The target was a CBS domain-containing protein from the archaeal family Thermoproteaceae, and the sequence used may represent one domain of it. Its binding site was a mostly helical surface where hydrophobic side chains lay among charged ones.

Target sequence: MLVKEILRRPPVTIRADATVEEAADLMAKENVGLLVIVRDNPKRPVGVISERDIIRAISRKIPLTTTVDRVGTMEKFIWIREDETVYRAAYLMRKHHIRHLVVLNEGGDLVGVLSVRDLIAEDKIIESLSADRRPSSKE

The starting design was a 64-residue minibinder: MTLEETLKSMDIEELIDFLVILQMKKDGDADEDYAYEQIDELGIPDEQLDEVMEEVKKYLRERQ

This is the structural model for those sequences.
């Protein structure tokens, strides 16, 4: 089962110059734990900001007026191609200790965000986590 | 600690990871990025891997 087969909603994006407070408000409003940071092109991610990033910022007493591009993970955020298996998605989430993946198409355009909850949303997805751990290959 | 007690203590991410590692062990595939330590501690024989994997899936379904 491929990642593109289980994407259910468009990604929620935020401008790089938006504040941490705006990010928290948007996460609450949209009921999401991760926002994709964008600049001029909404299909080209420049970073991500998670609930965990916001909690960490609060713990460090970083002002809520600070921009998301100073708090989030820029440039080297973890992503997956939409044509990868859901097994590979689970592997990346565990390897990097993250609960969300940015999903890109072949052209590098943002097509979604995958959460750990999406991996268990249906029984057929759960079955695919073990049966489809890699694409059919000899190695 | 029993397998049941162990699985009850796992969160969703731990259960998913455990399922993936069990499948890797069943296939004889060595992915060295994540060790089999938790599986090795449980002493799950190869002939029981399918049964244990089905038990893990049961716990994942309970979290839907």
């Amino acid at each position: 089962m491929l990642v593109k087969e289980i994407l259910r909603r468009p990604p929620v994006t935020i401008r790089a110059d938006a504040t941490v407070e705006e990010a928290a408000d948007l996460m609450a409003k949209e009921n999401v734990g991760l926002l994709v940071i964008v600049r001029d092109n909404p299909k080209r991610p420049v970073g991500v900001i998670s609930e965990r990033d916001i909690i960490r910022a609060i713990s460090r007493k970083i002002p809520l007026t600070t921009t998301v591009d100073r708090v989030g993970t820029m440039e080297k955020f973890i992503w997956i191609r939409e044509d990868e298996t859901v097994y590979r998605a689970a592997y990346l989430m565990r390897k990097h200790h993250i609960r969300h993946l940015v999903v890109l198409n072949e052209g590098g355009d943002l097509v979604g965000v995958l959460s750990v909850r999406d991996l268990i949303a249906e029984d057929k997805i759960i079955e695919s986590l073990s049966a489809d751990r890699r694409p059919s290959s000899k190695e | 600690m029993t397998l049941e007690e162990t699985l009850k203590s796992m969160d969703i991410e731990e259960l998913i990871d455990f399922l993936v590692i069990l499948q890797m062990k069943k296939d004889g595939d060595a992915d060295e990025d994540y060790a089999y330590e938790q599986i090795d501690e449980l002493g799950i024989p190869d002939e029981q891997l399918d049964e244990v994997m089905e038990e893990v899936k049961k716990y994942l379904r309970e979290r839907q």

All structures and binding outcomes described here were computed by a predictive model, and none was measured in an experiment.

The binder's second helix lay against target L119, I120 and L129 and formed salt bridges with nearby arginines. Its fourth helix and C-terminal residue met target D123, I126 and E127. Each mutant was made from the baseline, meaning the best design at that point, and compared with it.

The first mutant was D17E+R61M. Binder D17, in the second helix, had formed a salt bridge with target R94, while binder R61, in the fourth, had touched target D123 and paired with E127. The combination was predicted to be severely damaging, and no reliable bound arrangement emerged. Both salt bridges may have been disturbed, but this mutant alone could not apportion the loss.

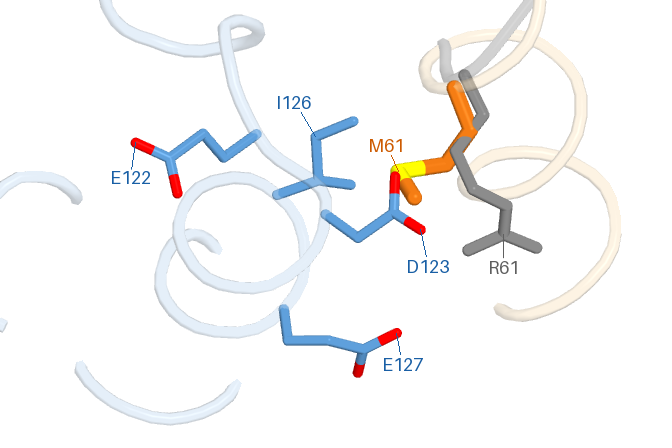
R61M is overlaid on the earlier pose near target D123 and E127, with the old side chain gray, the new one orange and target residues blue. In every panel, a dashed line is a polar contact in that particular model; the text follows the consensus of the predictions, so the two can differ.

Q64F replaced the binder's terminal glutamine, which had hydrogen-bonded to target D123 and the backbone of I120 while resting against I126. The mutant ranked far lower and could not be placed on the target with confidence. A phenylalanine side chain cannot donate hydrogen bonds, so the loss of those polar links was a likely cause.

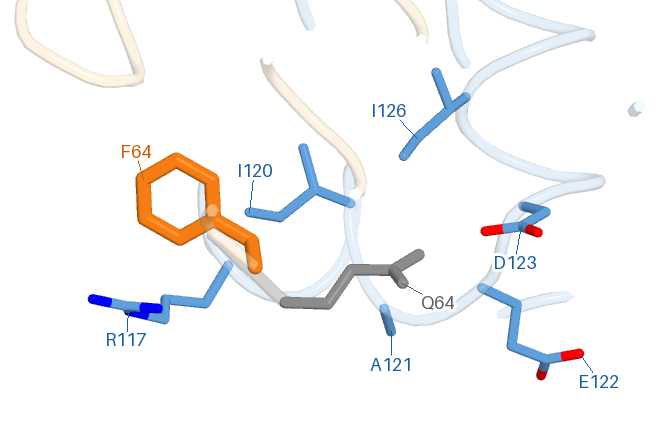
Q64F is overlaid on the earlier pose beside target I120, D123 and I126.

I16N+D27S altered two positions in the binder's second helix. I16 had packed against target L119 and I120, and D27 had paired with target R133. A large predicted loss followed, with no dependable model of the complex. Putting a polar amide into a hydrophobic contact could have been costly, as could removing the salt bridge, and the two effects were not separated.

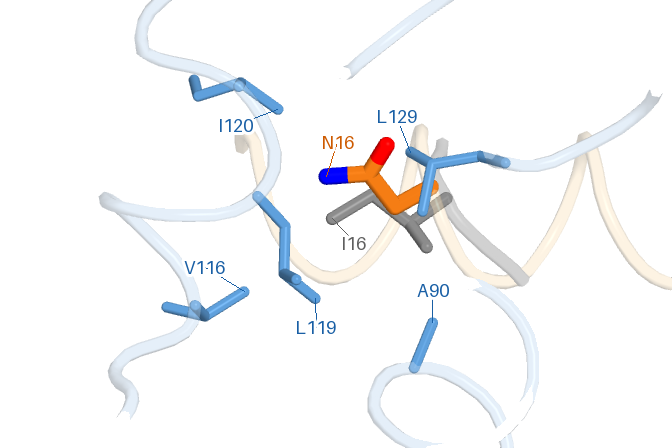
I16N is superimposed on the earlier pose among target V116, L119 and I120.

D17E was then made alone, adding one methylene to the binder acid that had paired with target R94. This was a much poorer predicted binder, and its position on the target was uncertain. The replacement was thus harmful without R61M, whose own effect remained unknown. Since the charge was unchanged, the placement of the carboxylate may have mattered.

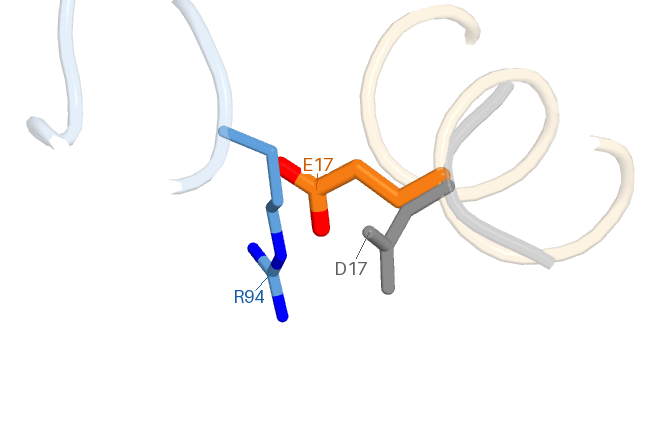
D17E is laid onto the earlier pose next to target R94.

I16L exchanged the binder isoleucine lying against target L119 and I120 for its isomer. The replacement was predicted to be advantageous and entered the baseline. Leucine kept both contacts and also reached target V116, while binder V20 gained contacts with target Y91 and R94. Moving the branch point away from the backbone probably let the helix settle more closely against the hydrophobic surface.

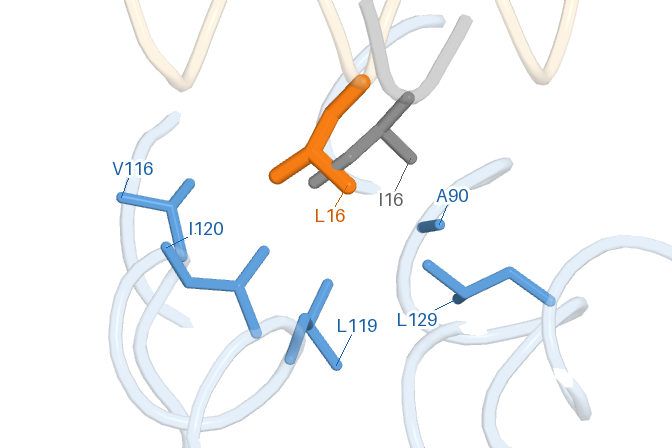
I16L is shown with target A90, V116, L119, I120 and L129.

Q64N shortened the binder's terminal amide, which had bonded to target D123 and the I120 backbone and touched I126. It ranked far below the I16L baseline. Asparagine bonded to the backbone of target I120 and A121 and rested on A121, but no longer engaged D123 or I126. Binder R61 gained a salt bridge to target D123, whereas binder I12 and M53 lost contact with target R117 and S130, respectively. The shorter reach may have shifted the binder at the expense of contacts elsewhere.

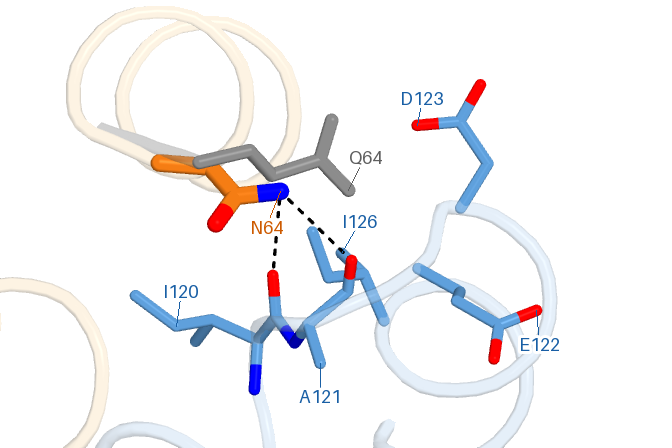
Q64N appears beside target I120, A121, D123 and I126.

In the binder's fourth helix, L60I changed the branching of a leucine that had sat against target I120 and I126. The predicted loss was large, and no trustworthy pose was found. Hydrophobicity hardly changed, which suggested that this contact depended on leucine's shape, or perhaps on its greater preference for helices.

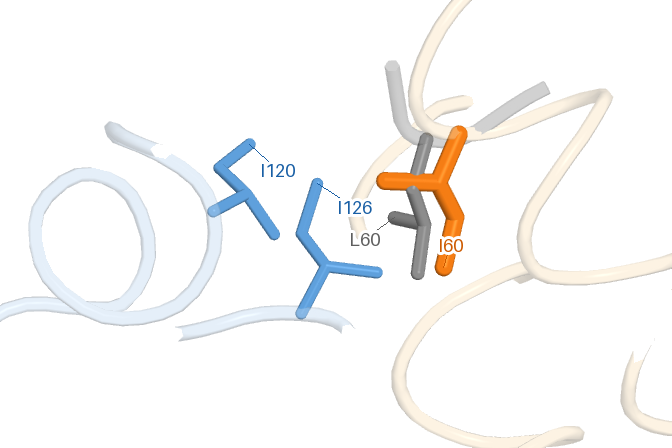
L60I is shown with target I120 and I126.

L16R put a charged side chain where the binder's leucine had touched target V116, L119 and I120. It was predicted to be highly damaging, leaving the binding mode unresolved. The likely difficulty was the cost of stripping water from a guanidinium group to set it among nonpolar side chains.

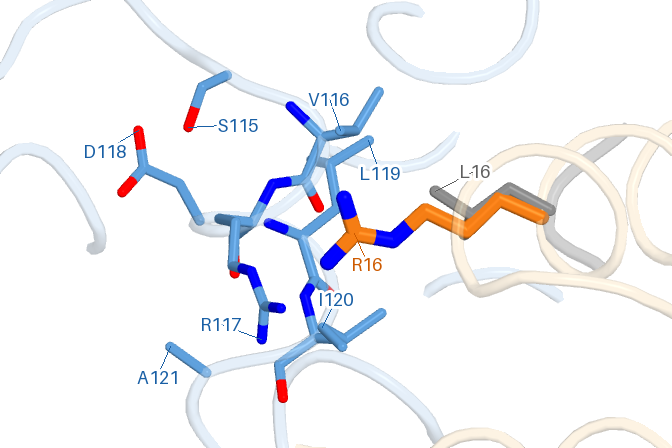
L16R is overlaid on the earlier pose near target V116, R117, L119 and I120.

Q23R lengthened a residue in the binder's second helix that, in the current baseline, had rested on target Y87. This mutant was a better predicted binder, and R23 was carried forward with L16. Arginine kept the Y87 contact, packed against target S130 and D132, and hydrogen-bonded to the backbone of L129 and D132, although binder M53 lost its contact with S130. Arginine's reach and multiple donors probably suited the exposed backbone carbonyls where the target helix gave way to a loop.

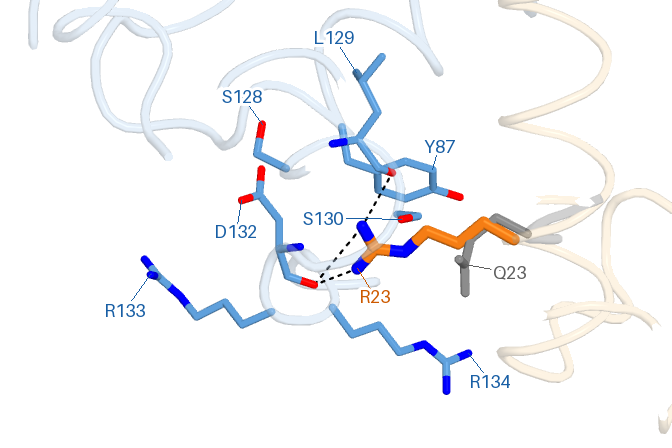
Q23R is drawn with target Y87, L129, S130 and D132.

L60A trimmed the binder leucine that met target I120 and I126 down to a methyl group. The mutant ranked much lower and yielded no convincing complex. Alanine favors helices, so lost hydrophobic packing was a more plausible explanation than poor helix propensity.

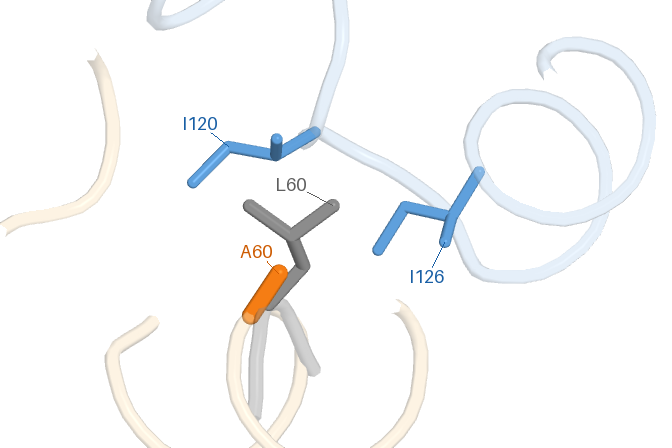
L60A is superimposed on the earlier pose beside target I120 and I126.

L16Y introduced an aromatic ring at the binder position facing target V116, L119 and I120. It was predicted to be tolerated, ranking about level, and the baseline kept leucine. Tyrosine retained those contacts and added target A90 and L129. Elsewhere, binder R23 and M24 gained contacts and binder D17 switched from target R94 to R99, while binder E13 lost its packing against target R99 and a salt bridge to R52. The patch apparently had room for a larger, mostly nonpolar residue, with gains and losses perhaps cancelling.

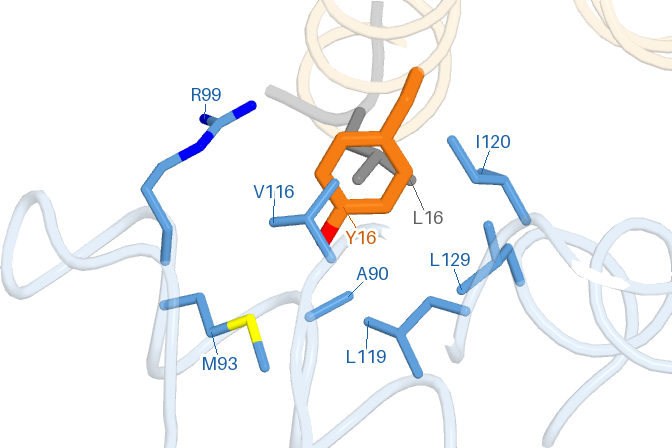
L16Y is shown among target A90, V116, L119, I120 and L129.

K57W replaced a lysine in the binder's fourth helix that had lain along target I126, E127 and S130, with a salt bridge to E127 and a hydrogen bond to S130. The result was a far poorer predicted binder whose placement was unreliable. Lysine offers a flexible nonpolar stem with a charged tip, a combination that a rigid, neutral indole probably could not reproduce.

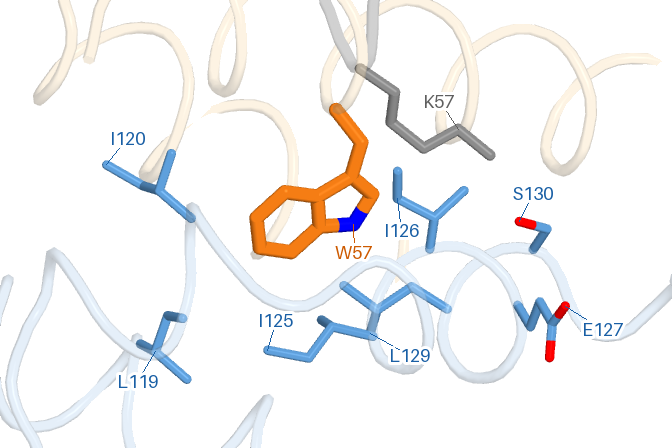
K57W appears with target I126, E127 and S130.

Q64R returned to the binder's C-terminus, where glutamine had touched target I126 and bonded to D123 and the I120 backbone. It brought a predicted gain and joined L16 and R23 in the baseline. Arginine kept the backbone bond, formed a salt bridge with D123, and packed along target I120, A121, E122 and I126. A few contacts disappeared elsewhere, including that of binder L16 with target I120. Taken with the phenylalanine and asparagine results, this suggested a preference for a long hydrogen-bond donor, ideally positive to complement D123.

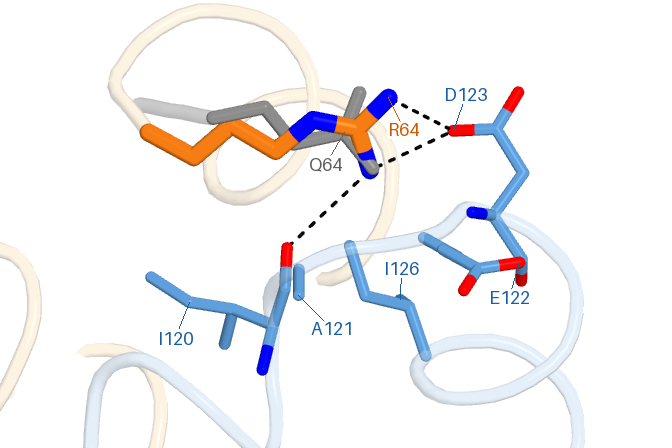
Q64R is drawn against target I120, A121, E122, D123 and I126.

L60K placed a lysine at the binder position that, in this baseline, had packed against target I126. The replacement was predicted to be very damaging, and no bound pose could be assigned with confidence. A charged tip probably suited this nonpolar contact poorly. With isoleucine and alanine also disfavored, the position seemed to need both the shape and the hydrophobicity of leucine.

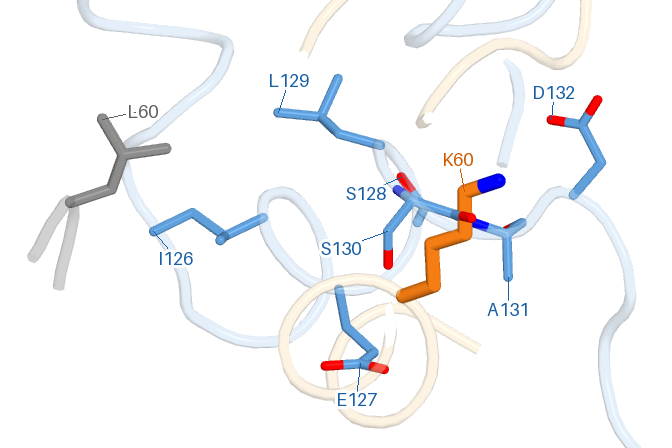
L60K is laid onto the earlier pose near target I126, E127 and S130.

R23Q restored the binder's original glutamine where arginine had touched target Y87, S130 and D132 and bonded to the L129 backbone. The reversion ranked far lower. Glutamine still reached Y87 and S130 but lacked the backbone bond and the D132 contact, and a new contact between binder L16 and target A90 did not compensate. This supported the inference that arginine's value lay in reaching the end of the target helix.

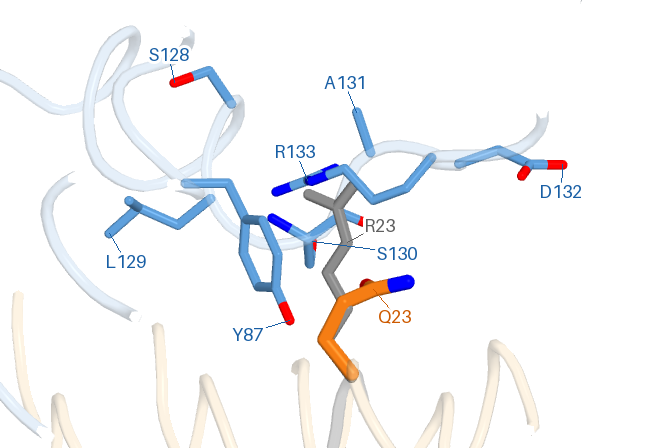
R23Q is shown beside target Y87, L129, S130 and D132.

I21W enlarged a residue of the binder's second helix that had leaned on target R94. A large predicted loss resulted. Tryptophan only grazed R94, although binder D17 gained a salt bridge to that arginine and binder Y36 came to lie against it. The ring may have fitted poorly, but the contacts did not explain the size of the loss.

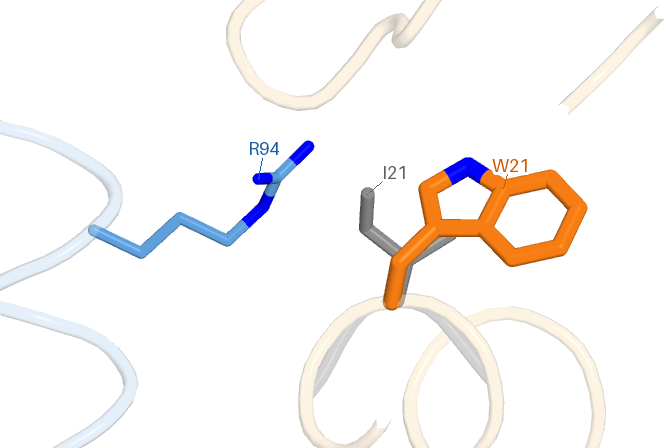
I21W appears next to target R94.

L19K added a charge to the same helix, where the binder's leucine had met target L129. Predicted binding was much poorer, with no well-defined complex. The leucine pair probably formed part of the hydrophobic center of the interface, where an ammonium group would be costly to bury.

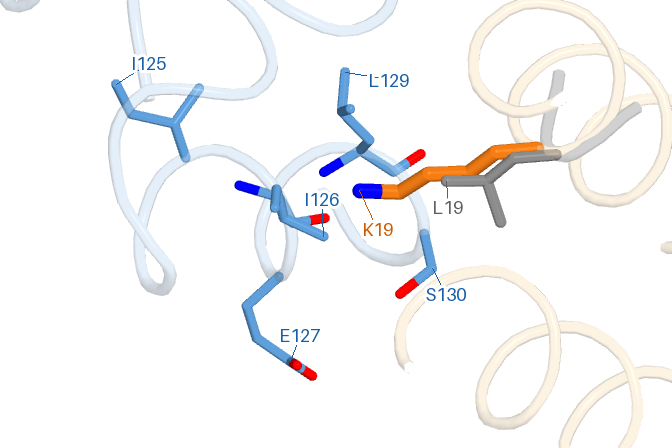
L19K is overlaid on the earlier pose near target I126, L129 and S130.

M53Q exchanged a methionine in the binder's fourth helix, in contact with target S130 in this baseline, for a polar residue of similar length. The ranking was essentially unchanged, so methionine stayed. Glutamine also rested on S130, though binder R64 lost its bond to the target I120 backbone. Contact with a small polar serine apparently did not require a hydrophobic partner.

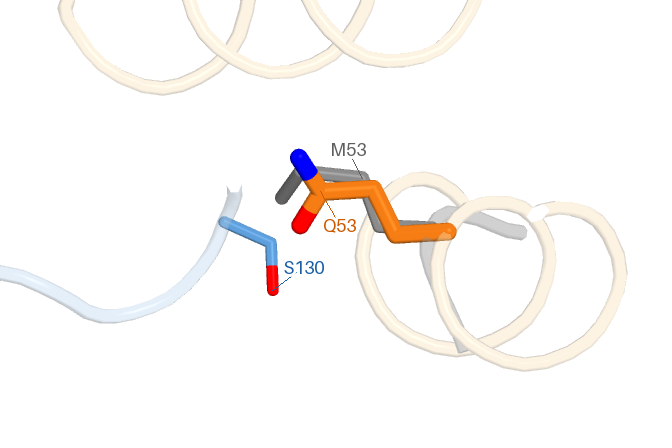
M53Q is drawn with target S130.

E13Y+D17Y replaced two acids in the binder's second helix. E13 had packed and formed a salt bridge with target R99, and D17 had lain against target R94. The pair ranked higher and became the baseline. Y13 packed against target R99 and V116, while Y17 touched target M93, R94 and H97 and hydrogen-bonded to the I98 backbone. Binder I12 gained contact with target R117, and binder L60 lost contact with target I126. Broad aromatic packing may have outweighed the lost charge pairing, offering something the longer acid of D17E could not, but neither tyrosine could be credited separately.

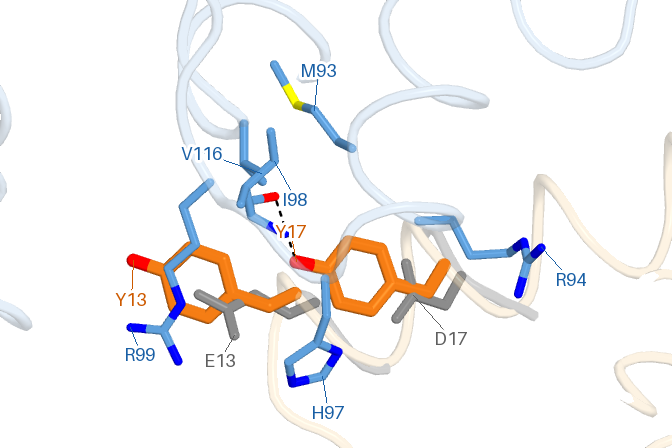
E13Y+D17Y is shown with target M93, R94, H97, I98, R99 and V116.

The best design was therefore E13Y+I16L+D17Y+Q23R+Q64R. It was a far better predicted binder than the starting design, and its interface was modelled with confidence.

Final sequence: MTLEETLKSMDIYELLYFLVILRMKKDGDADEDYAYEQIDELGIPDEQLDEVMEEVKKYLRERR

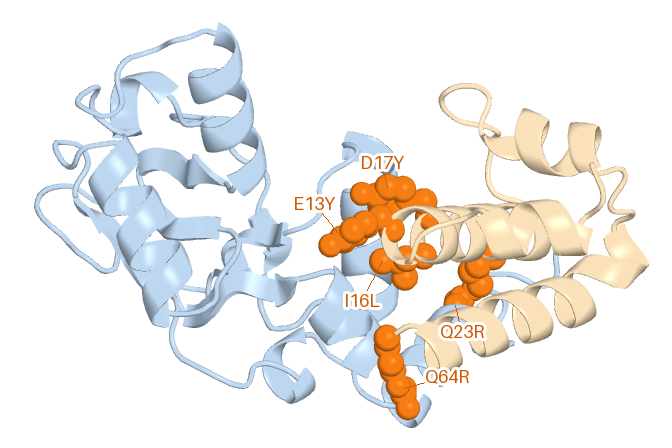
The final complex is shown with the target pale blue, the binder pale orange and the side chains that differ from the start as orange spheres.

Overall, the predictions favored a closely fitted hydrophobic center, with binder leucines at 16, 19 and 60 facing the surface formed by target V116, I120, I126 and L129. Position 16 also accepted tyrosine, whereas position 60 accepted none of the alternatives tried. Around that center they favored long, positive hydrogen-bond donors: arginine at 23 for the target L129 backbone, lysine at 57 for target E127 and S130, and arginine at 64 for target D123 and the I120 backbone. Tyrosines at binder 13 and 17, tested only together, suited the target stretch from M93 to R99, and position 53 took either methionine or glutamine. The predictions argued against charge in the hydrophobic center, a smaller or beta-branched residue at 60, glutamate at 17, shorter amides in place of the arginines at 23 and 64, and bulky aromatics at 21, 57 or 64.